# Engineering an antibody Fv against a RelE/ParE family toxin

The target is a type II toxin-antitoxin system RelE/ParE family toxin from Bacteroidota.

Target sequence: MADYAFLFVPIAANEYEEAFRWYEEKSVIAADGFIVAVQEAVNAVCTHPERYRNTYKNLRELTLKKYPFNLIYYIDELNKLIIIVSIYHHKRNPRRKYTKKR

Starting Fv, numbered sequentially along each chain: VH: QVQLVQSGSEVKKPGASVTVSCKASGYISRSSLIHWVRQAPGQGLEWIGWILPSRGVTNYGQKFEDRVSMTRETSISTAYMELRSLRSDDTAVYYCLTTDPLTFTQENYWGQGTLVTVSS VL: DIQMTQSPSTLSASVGDRVTITCRASQTVDIFLAWYQQKPGKAPNILIYKASTLHNGVPARFSGGGSGTEFTLTISGLQPDDFATYYCQQYNTLQWTFGQGTKVEIK

Predicted complex (target, then binder):
Amino acid sequence: MADYAFLFVPIAANEYEEAFRWYEEKSVIAADGFIVAVQEAVNAVCTHPERYRNTYKNLRELTLKKYPFNLIYYIDELNKLIIIVSIYHHKRNPRRKYTKKR
Amino acid sequence: QVQLVQSGSEVKKPGASVTVSCKASGYISRSSLIHWVRQAPGQGLEWIGWILPSRGVTNYGQKFEDRVSMTRETSISTAYMELRSLRSDDTAVYYCLTTDPLTFTQENYWGQGTLVTVSS
Amino acid sequence: DIQMTQSPSTLSASVGDRVTITCRASQTVDIFLAWYQQKPGKAPNILIYKASTLHNGVPARFSGGGSGTEFTLTISGLQPDDFATYYCQQYNTLQWTFGQGTKVEIK
């Protein structure tokens, strides 16, 4: 199958860093696990872009293993790119993950 | 961690083209962008565009769209920037730089720069 | 296209001074604003990203502030090594824009 590359938009990269720092202050083990969970989710989406549910317009989402975050992305099919627009905590307002320019 | 080595300086006449190369040593992610930035003598920094070497996808600044082409080798270790229809105000140092898509910082790794001189 | 305007263009100061450089964006760039230092003949070095986060190894006398369209770089207690040109840069999108630069000169 075709291998997709990925790009984080700036706000998604910031959400990733903020979540990592939050776990890092609590537990190094939890922070390391969060990095692995994000990397596994990104790899899964790049391998199987259309497997995960389409929840809003052209956006799809995947829940991270063992962490209460979703990876939100869309597919640039022409360029075989996954555009990651958010790493979003389950307890936050879902509308915000779709409304900022990404 | 990553070092970018650019091709040597160039002297060109107006109307010609120039190609600057940028070779990465060390690990470069399939999702890393290579940006190109130039600086004319005594002037500020000007962004030209980027390429995603793994896919050959490009994004050019509006000022350069009609004259620039960015390409890469299939190994993704070397990127190229061609600027066509050169004018004297294209005289500048041309830099390549990369960022790591999975780091939490805005780390940039800059090439050493390539002086391109356009004169009659 | 997001335009970045720095002020002042040139600033004369003495060792020990506090200096402030401003950067204005033509439209919001949220917090996605970086500051760079450049010395003659060298590539720029990043100082600050996310408007106010110091890059690793940058002395604490550097600080950044602002969000949206207005940003500042402050150097508290200017040192001889700080006489250089400073650039702001927005990365709110993947199309980057630099400010025109501010040269900090010895008085």
């Amino acid at each position: 199958m075709a291998d997709y590359a990925f790009l984080f938009v700036p706000i998604a990269a910031n959400e990733y860093e903020e979540a990592f720092r939050w776990y890092e202050e609590k537990s190094v083990i939890a922070a390391d696990g969060f990095i692995v969970a994000v990397q596994e989710a990104v790899n899964a989406v790049c391998t199987h872009p259309e497997r995960y549910r389409n929840t809003y317009k052209n956006l799809r989402e995947l829940t991270l293993k063992k962490y209460p975050f979703n990876l939100i992305y869309y597919i640039d099919e022409l360029n075989k790119l996954i555009i990651i627009v958010s790493i979003y905590h389950h307890k936050r307002n879902p509308r915000r993950k779709y409304t900022k320019k990404r | 961690q990553v070092q970018l080595v650019q091709s040597g300086s160039e002297v060109k006449k107006p109307g010609a083209s120039v190609t600057v190369s940028c070779k990465a040593s060390g690990y470069i992610s399939r999702s890393s962008l290579i940006h190109w930035v130039r600086q004319a003598p005594g002037q500020g920094l000007e962004w030209i565009g980027w390429i995603l070497p793994s896919r050959g996808v490009t994004n050019y600044g509006q000022k350069f769209e009609d004259r620039v082409s960015m390409t890469r080798e299939t190994s993704i270790s070397t990127a190229y920037m061609e600027l066509r229809s050169l004018r004297s105000d294209d005289t500048a140092v041309y830099y390549c730089l990369t960022t790591d898509p999975l780091t939490f910082t805005q780390e940039n790794y800059w090439g050493q720069g390539t002086l391109v001189t356009v004169s009659s | 296209d997001i335009q970045m305007t720095q002020s002042p263009s040139t600033l004369s100061a003495s060792v020990g001074d506090r200096v402030t450089i401003t950067c204005r964006a033509s439209q919001t760039v949220d917090i996605f604003l970086a500051w760079y230092q450049q010395k003659p003949g060298k590539a720029p070095n990043i100082l600050i990203y996310k408007a106010s986060t110091l890059h690793n190894g940058v002395p604490a006398r550097f600080s950044g502030g602002g969000s949206g369209t207005e940003f500042t770089l402050t150097i508290s207690g200017l040192q001889p090594d700080d006489f250089a040109t400073y650039y702001c840069q927005q990365y709110n999108t993947l199309q980057w824009t630099f400010g025109q630069g501010t040269k900090v000169e010895i008085k």

All structures and binding effects here are predictions rather than measurements, and they may be mistaken.

## The CDR-H2, CDR-H1 and CDR-L2 loops

The first mutant replaces L with G at VH position 52, in CDR-H2, where the leucine only grazes target residues A5, L7 and L81. Predicted affinity falls sharply, and the starting design remains the running best. No reliable binding pose emerges for the mutant. Such light contacts hardly explain the loss, so the leucine may also support its own loop, which glycine would leave more flexible.

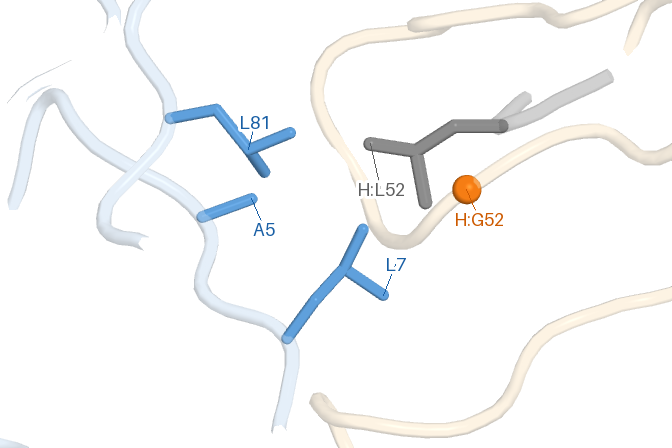
L to G at VH position 52 beside target A5, L7 and L81, with the old side chain in gray, the new one in orange and target residues in blue. Throughout, dashed lines are the polar contacts of just the one model drawn; a bond that most other predictions lack is treated as absent in the text.

In CDR-H1, VH L33 rests against target L7. With L to S at position 33, predicted affinity is essentially unchanged, and the replacement is not kept. The small, polar serine makes no lasting contact with the target, which suggests that this particular hydrophobic contact contributes little.

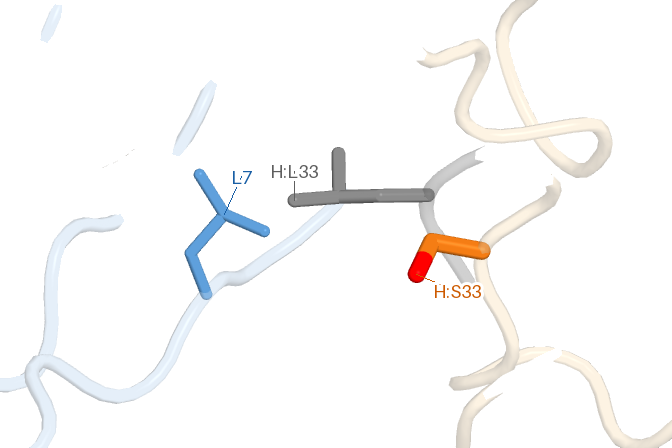
L to S at VH position 33, shown with target L7.

The next replacement is T to N at VL position 53, a CDR-L2 residue with no stable target contact. Predicted affinity rises, and this mutant becomes the running best. The asparagine does not engage the target either, and elsewhere VH L102 loses its contact with target F6. The contacts do not account for the gain.

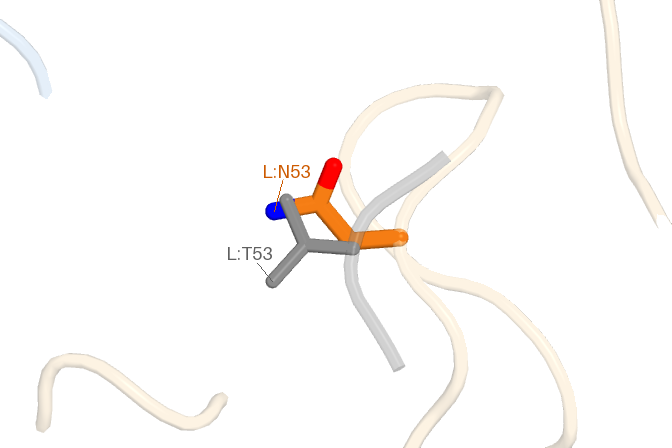
T to N at VL position 53, with no target residue near enough to draw.

## CDR-H3 and its surroundings

VH F104 lies against Y16, E17 and F20 on a target helix. Changing F to Y at position 104 lowers predicted affinity, so the phenylalanine stays. The tyrosine holds no consistent contact with the target. It differs only by a hydroxyl, and a plausible reading is that this polar group is hard to accommodate against a largely aromatic patch.

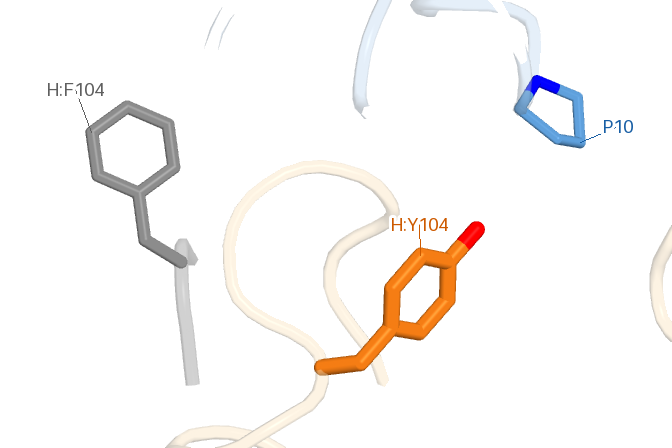
F to Y at VH position 104, with the old binder laid onto the new pose and target P10 drawn.

A double mutant combines L to V at VH position 52 with L to F at VH position 102. In the running best, VH L52 brushes target A5, F6 and L81, while VH L102 packs against target F8 and Y16. Predicted affinity falls, and neither replacement is carried forward. The valine lightly touches target A5 and L7. The phenylalanine keeps target F8 and reaches F6, Q39 and V42, but gives up Y16. The larger ring may sit less well, or the shorter valine may support CDR-H2 poorly; this mutant cannot separate the two.

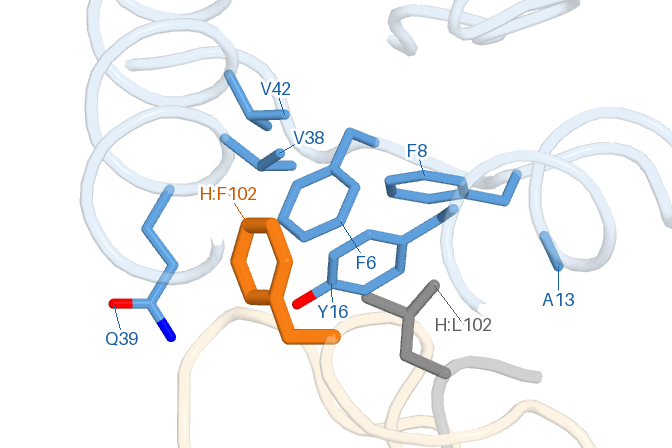
L to F at VH position 102, among target F6, F8, A13, Y16, V38, Q39 and V42.

Between the two hydrophobic CDR-H3 residues sits VH T103, which has no persistent target contact. T to S at position 103 brings a rise in predicted affinity and joins VL N53 in the running best. The serine also stays clear of the target, so the contacts offer no explanation. Removing threonine's β-branch may let the loop position VH L102 and F104 more comfortably.

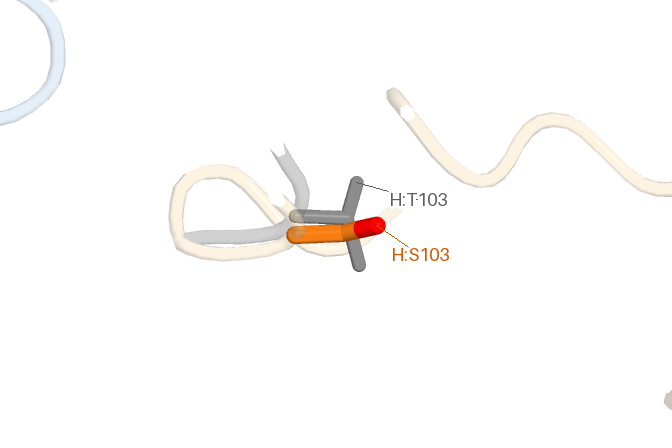
T to S at VH position 103, where no target residue is close enough to show.

## The VH loops along the target's N-terminal strand

VH S31, in CDR-H1, packs against target F6. After S to A at position 31, predicted affinity holds level, and the running best keeps its serine. Alanine makes the same contact, so the hydroxyl appears dispensable and either small side chain seems to serve.

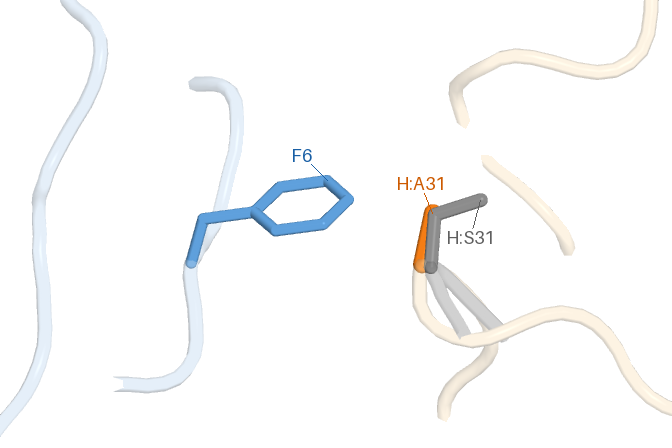
S to A at VH position 31, next to target F6.

Another mutant pairs R to K at VH position 55 with P to V at VH position 101. The CDR-H2 arginine forms a hydrogen bond to the backbone of target D3 and leans on target A5, while the CDR-H3 proline just reaches target A13. Together the replacements leave predicted affinity about the same, and both are set aside. The lysine lies against target A5 and K80 without the hydrogen bond, and the valine packs more fully on target A13. Each change could be neutral, or a small loss could offset a small gain.

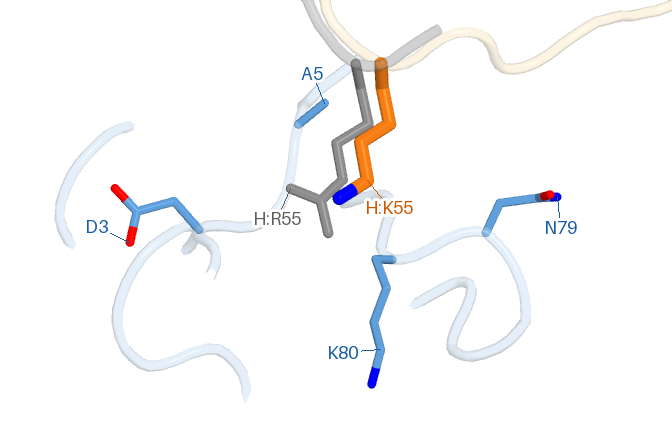
R to K at VH position 55, with target D3, A5, N79 and K80.

Farther along CDR-H2, VH V57 contacts target N79. Predicted affinity falls with V to L at position 57, and the running best stands. The leucine touches both N79 and L81 of the target, so an added contact need not be a benefit. The longer side chain probably crowds a space that valine already fills adequately.

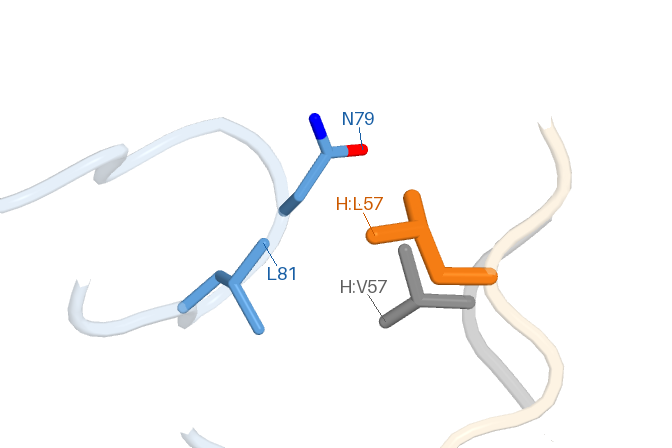
V to L at VH position 57, facing target N79 and L81.

R to K at VH position 55 is then made alone, again replacing the arginine that bonds to the target D3 backbone and packs on target A5. There is no appreciable change in predicted affinity, and arginine is retained. This time lysine preserves both interactions, so either long, basic side chain appears adequate. The result also suggests that valine at VH position 101 has little effect in the earlier pair.

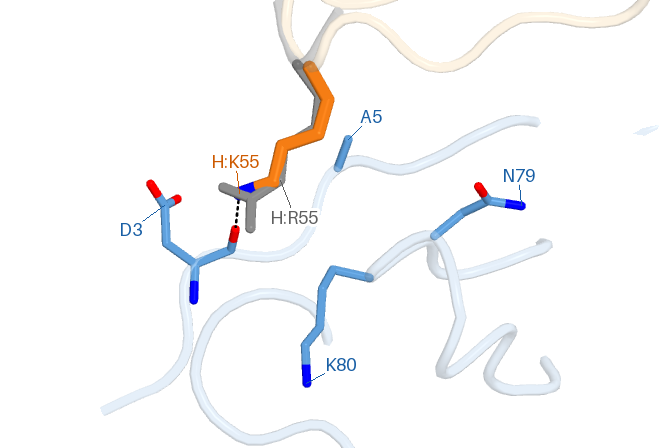
R to K as a single replacement at VH position 55, shown with target D3, A5, N79 and K80.

## Contacts with the target helices

The next mutant changes F to I at VH position 104, replacing the ring that meets target Y16, E17 and F20. Predicted affinity stays roughly where it is, and the running best is unaltered. Isoleucine keeps the contact with target F20, and its backbone forms a hydrogen bond to target R21. Nearby, VH Q106 gains a hydrogen bond to target E17. These bonds may make up for the reduced packing. Taken with the tyrosine mutant, this suggests that a nonpolar side chain matters more here than an aromatic one.

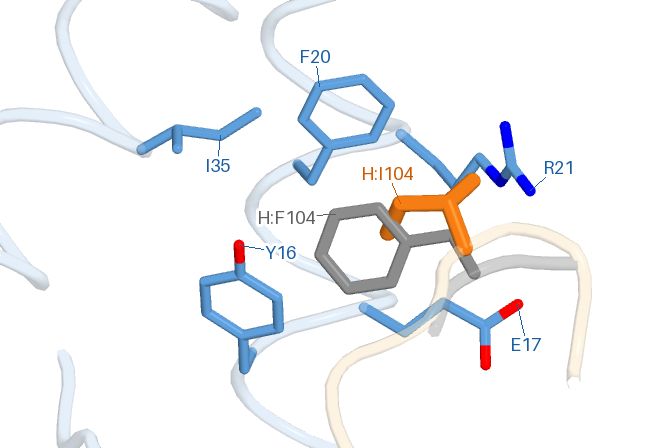
F to I at VH position 104, surrounded by target Y16, E17, F20, R21 and I35.

V to W at VH position 57 puts a bulky ring in place of the valine that touches target N79. The fall in predicted affinity is large, and valine stays. Tryptophan contacts target N79 and L81, as leucine does, but the rest of the interface rearranges. VH S31 gains a hydrogen bond to the target F6 backbone, VH P101 meets target F6, and VH L102 meets target Q39. Meanwhile VH R30 loses its packing on target F6 and its hydrogen bond to target N43, and VH W50 leaves target L7. Since the penalty grows from leucine to tryptophan, excess bulk probably pushes the Fv out of its preferred position.

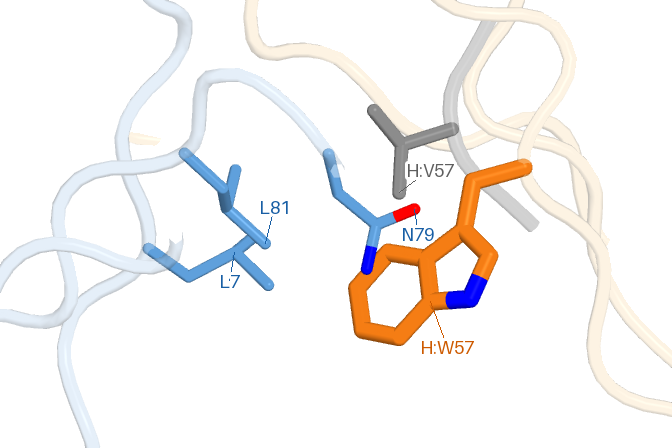
V to W at VH position 57, with target L7, N79 and L81.

A mutant spanning both chains carries R to K at VH position 30 and F to M at VL position 32. The CDR-H1 arginine packs on target F6 and forms a hydrogen bond to target N43, and the CDR-L1 phenylalanine covers target P10, I11 and N14. Predicted affinity falls, and the pair is dropped. Methionine keeps the same partners, whereas lysine makes no sustained target contact. Loss of the arginine's interactions is a plausible cause, but flexible methionine may also pack less well than a ring, and neither replacement is tested alone.

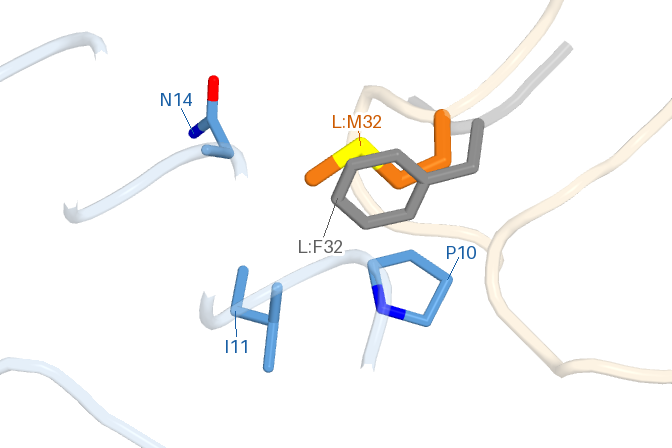
F to M at VL position 32, against target P10, I11 and N14.

At the same CDR-L1 site, F to W at VL position 32 enlarges the ring that lies over target P10, I11 and N14. Predicted affinity falls steeply, leaving the running best as it is. The mutant yields no dependable pose, so its contacts cannot be described. The indole may simply be too large for the space beside this helix.

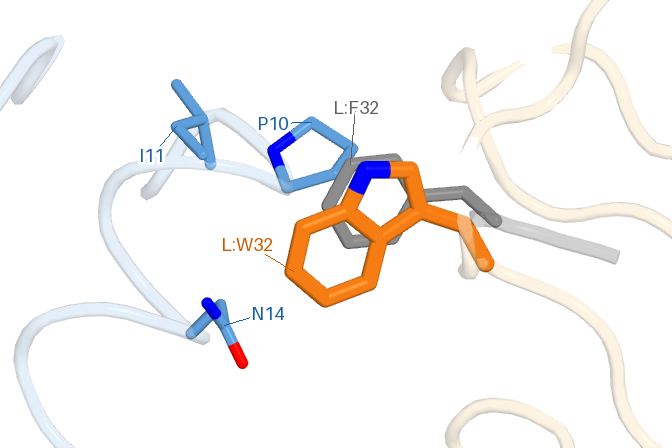
F to W at VL position 32, shown with target P10, I11 and N14.

## The edges of CDR-H2 and CDR-H3

S to D at VH position 54 is combined with Q to G at VH position 106. The serine makes only slight contact with target A5, as does the glutamine with target E17. Predicted affinity rises, and both replacements enter the running best. Aspartate packs against target A5, while glycine has no steady partner. Elsewhere, VH R30 gains a hydrogen bond to the target Y4 backbone and VL L94 meets target L7, which VH L52 no longer touches. The Fv appears to settle better along the target strand, though the gain cannot be assigned to either replacement alone.

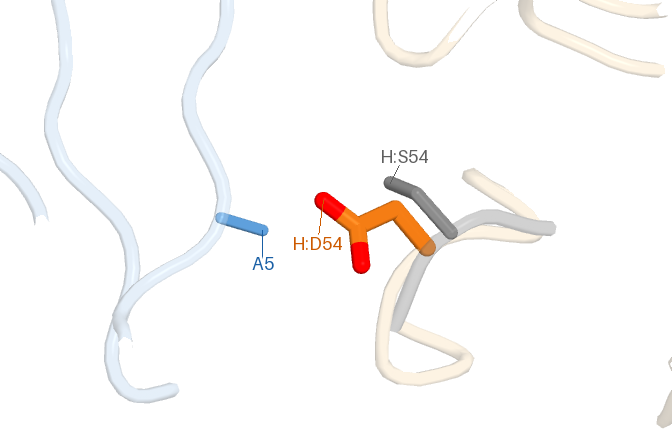
S to D at VH position 54, beside target A5.

## The whole interface

The best design overall carries T to N at VL position 53, together with S to D at position 54, T to S at position 103 and Q to G at position 106 of VH. Its predicted affinity is far higher than that of the starting Fv, and its interface is modelled with confidence.

Final sequence: VH: QVQLVQSGSEVKKPGASVTVSCKASGYISRSSLIHWVRQAPGQGLEWIGWILPDRGVTNYGQKFEDRVSMTRETSISTAYMELRSLRSDDTAVYYCLTTDPLSFTGENYWGQGTLVTVSS VL: DIQMTQSPSTLSASVGDRVTITCRASQTVDIFLAWYQQKPGKAPNILIYKASNLHNGVPARFSGGGSGTEFTLTISGLQPDDFATYYCQQYNTLQWTFGQGTKVEIK

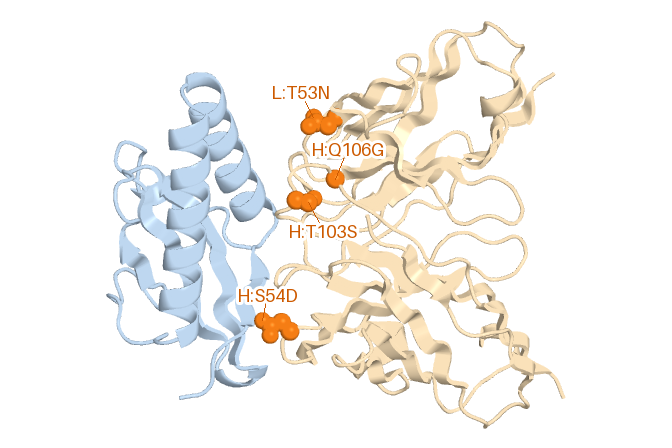
The final complex, with the target in pale blue, the Fv in pale orange and the side chains that differ from the start as orange spheres.

The predictions favor a binder that covers both the target's N-terminal strand and the helix after it. Along the strand, VH R30 packs on target F6 and forms hydrogen bonds to the target's Y4 backbone and N43. VH position 55 accepts arginine or lysine near target D3 and A5, and VH position 31 accepts serine or alanine against target F6. VH D54 meets target A5, while VH L33, VH W50 and VL L94 gather at target L7, although leucine at VH position 33 appears dispensable.

On the helix, the predictions favor nonpolar side chains of moderate size: leucine at VH position 102 against target F8, A13 and Y16, phenylalanine or isoleucine at VH position 104 against target F20, and phenylalanine at VL position 32 over target P10, I11 and N14. Polar contacts complete the interface, with VL K50 forming a hydrogen bond to target N14 and a salt bridge to E17, and VL N92 bonding to target R102.

The predictions disfavor glycine at VH position 52, tyrosine at VH position 104, tryptophan at VL position 32, and enlarging the valine at VH position 57. They favor keeping the main contact residues and making modest replacements around them, including at positions such as VL 53 and VH 103 that make no steady contact with the target.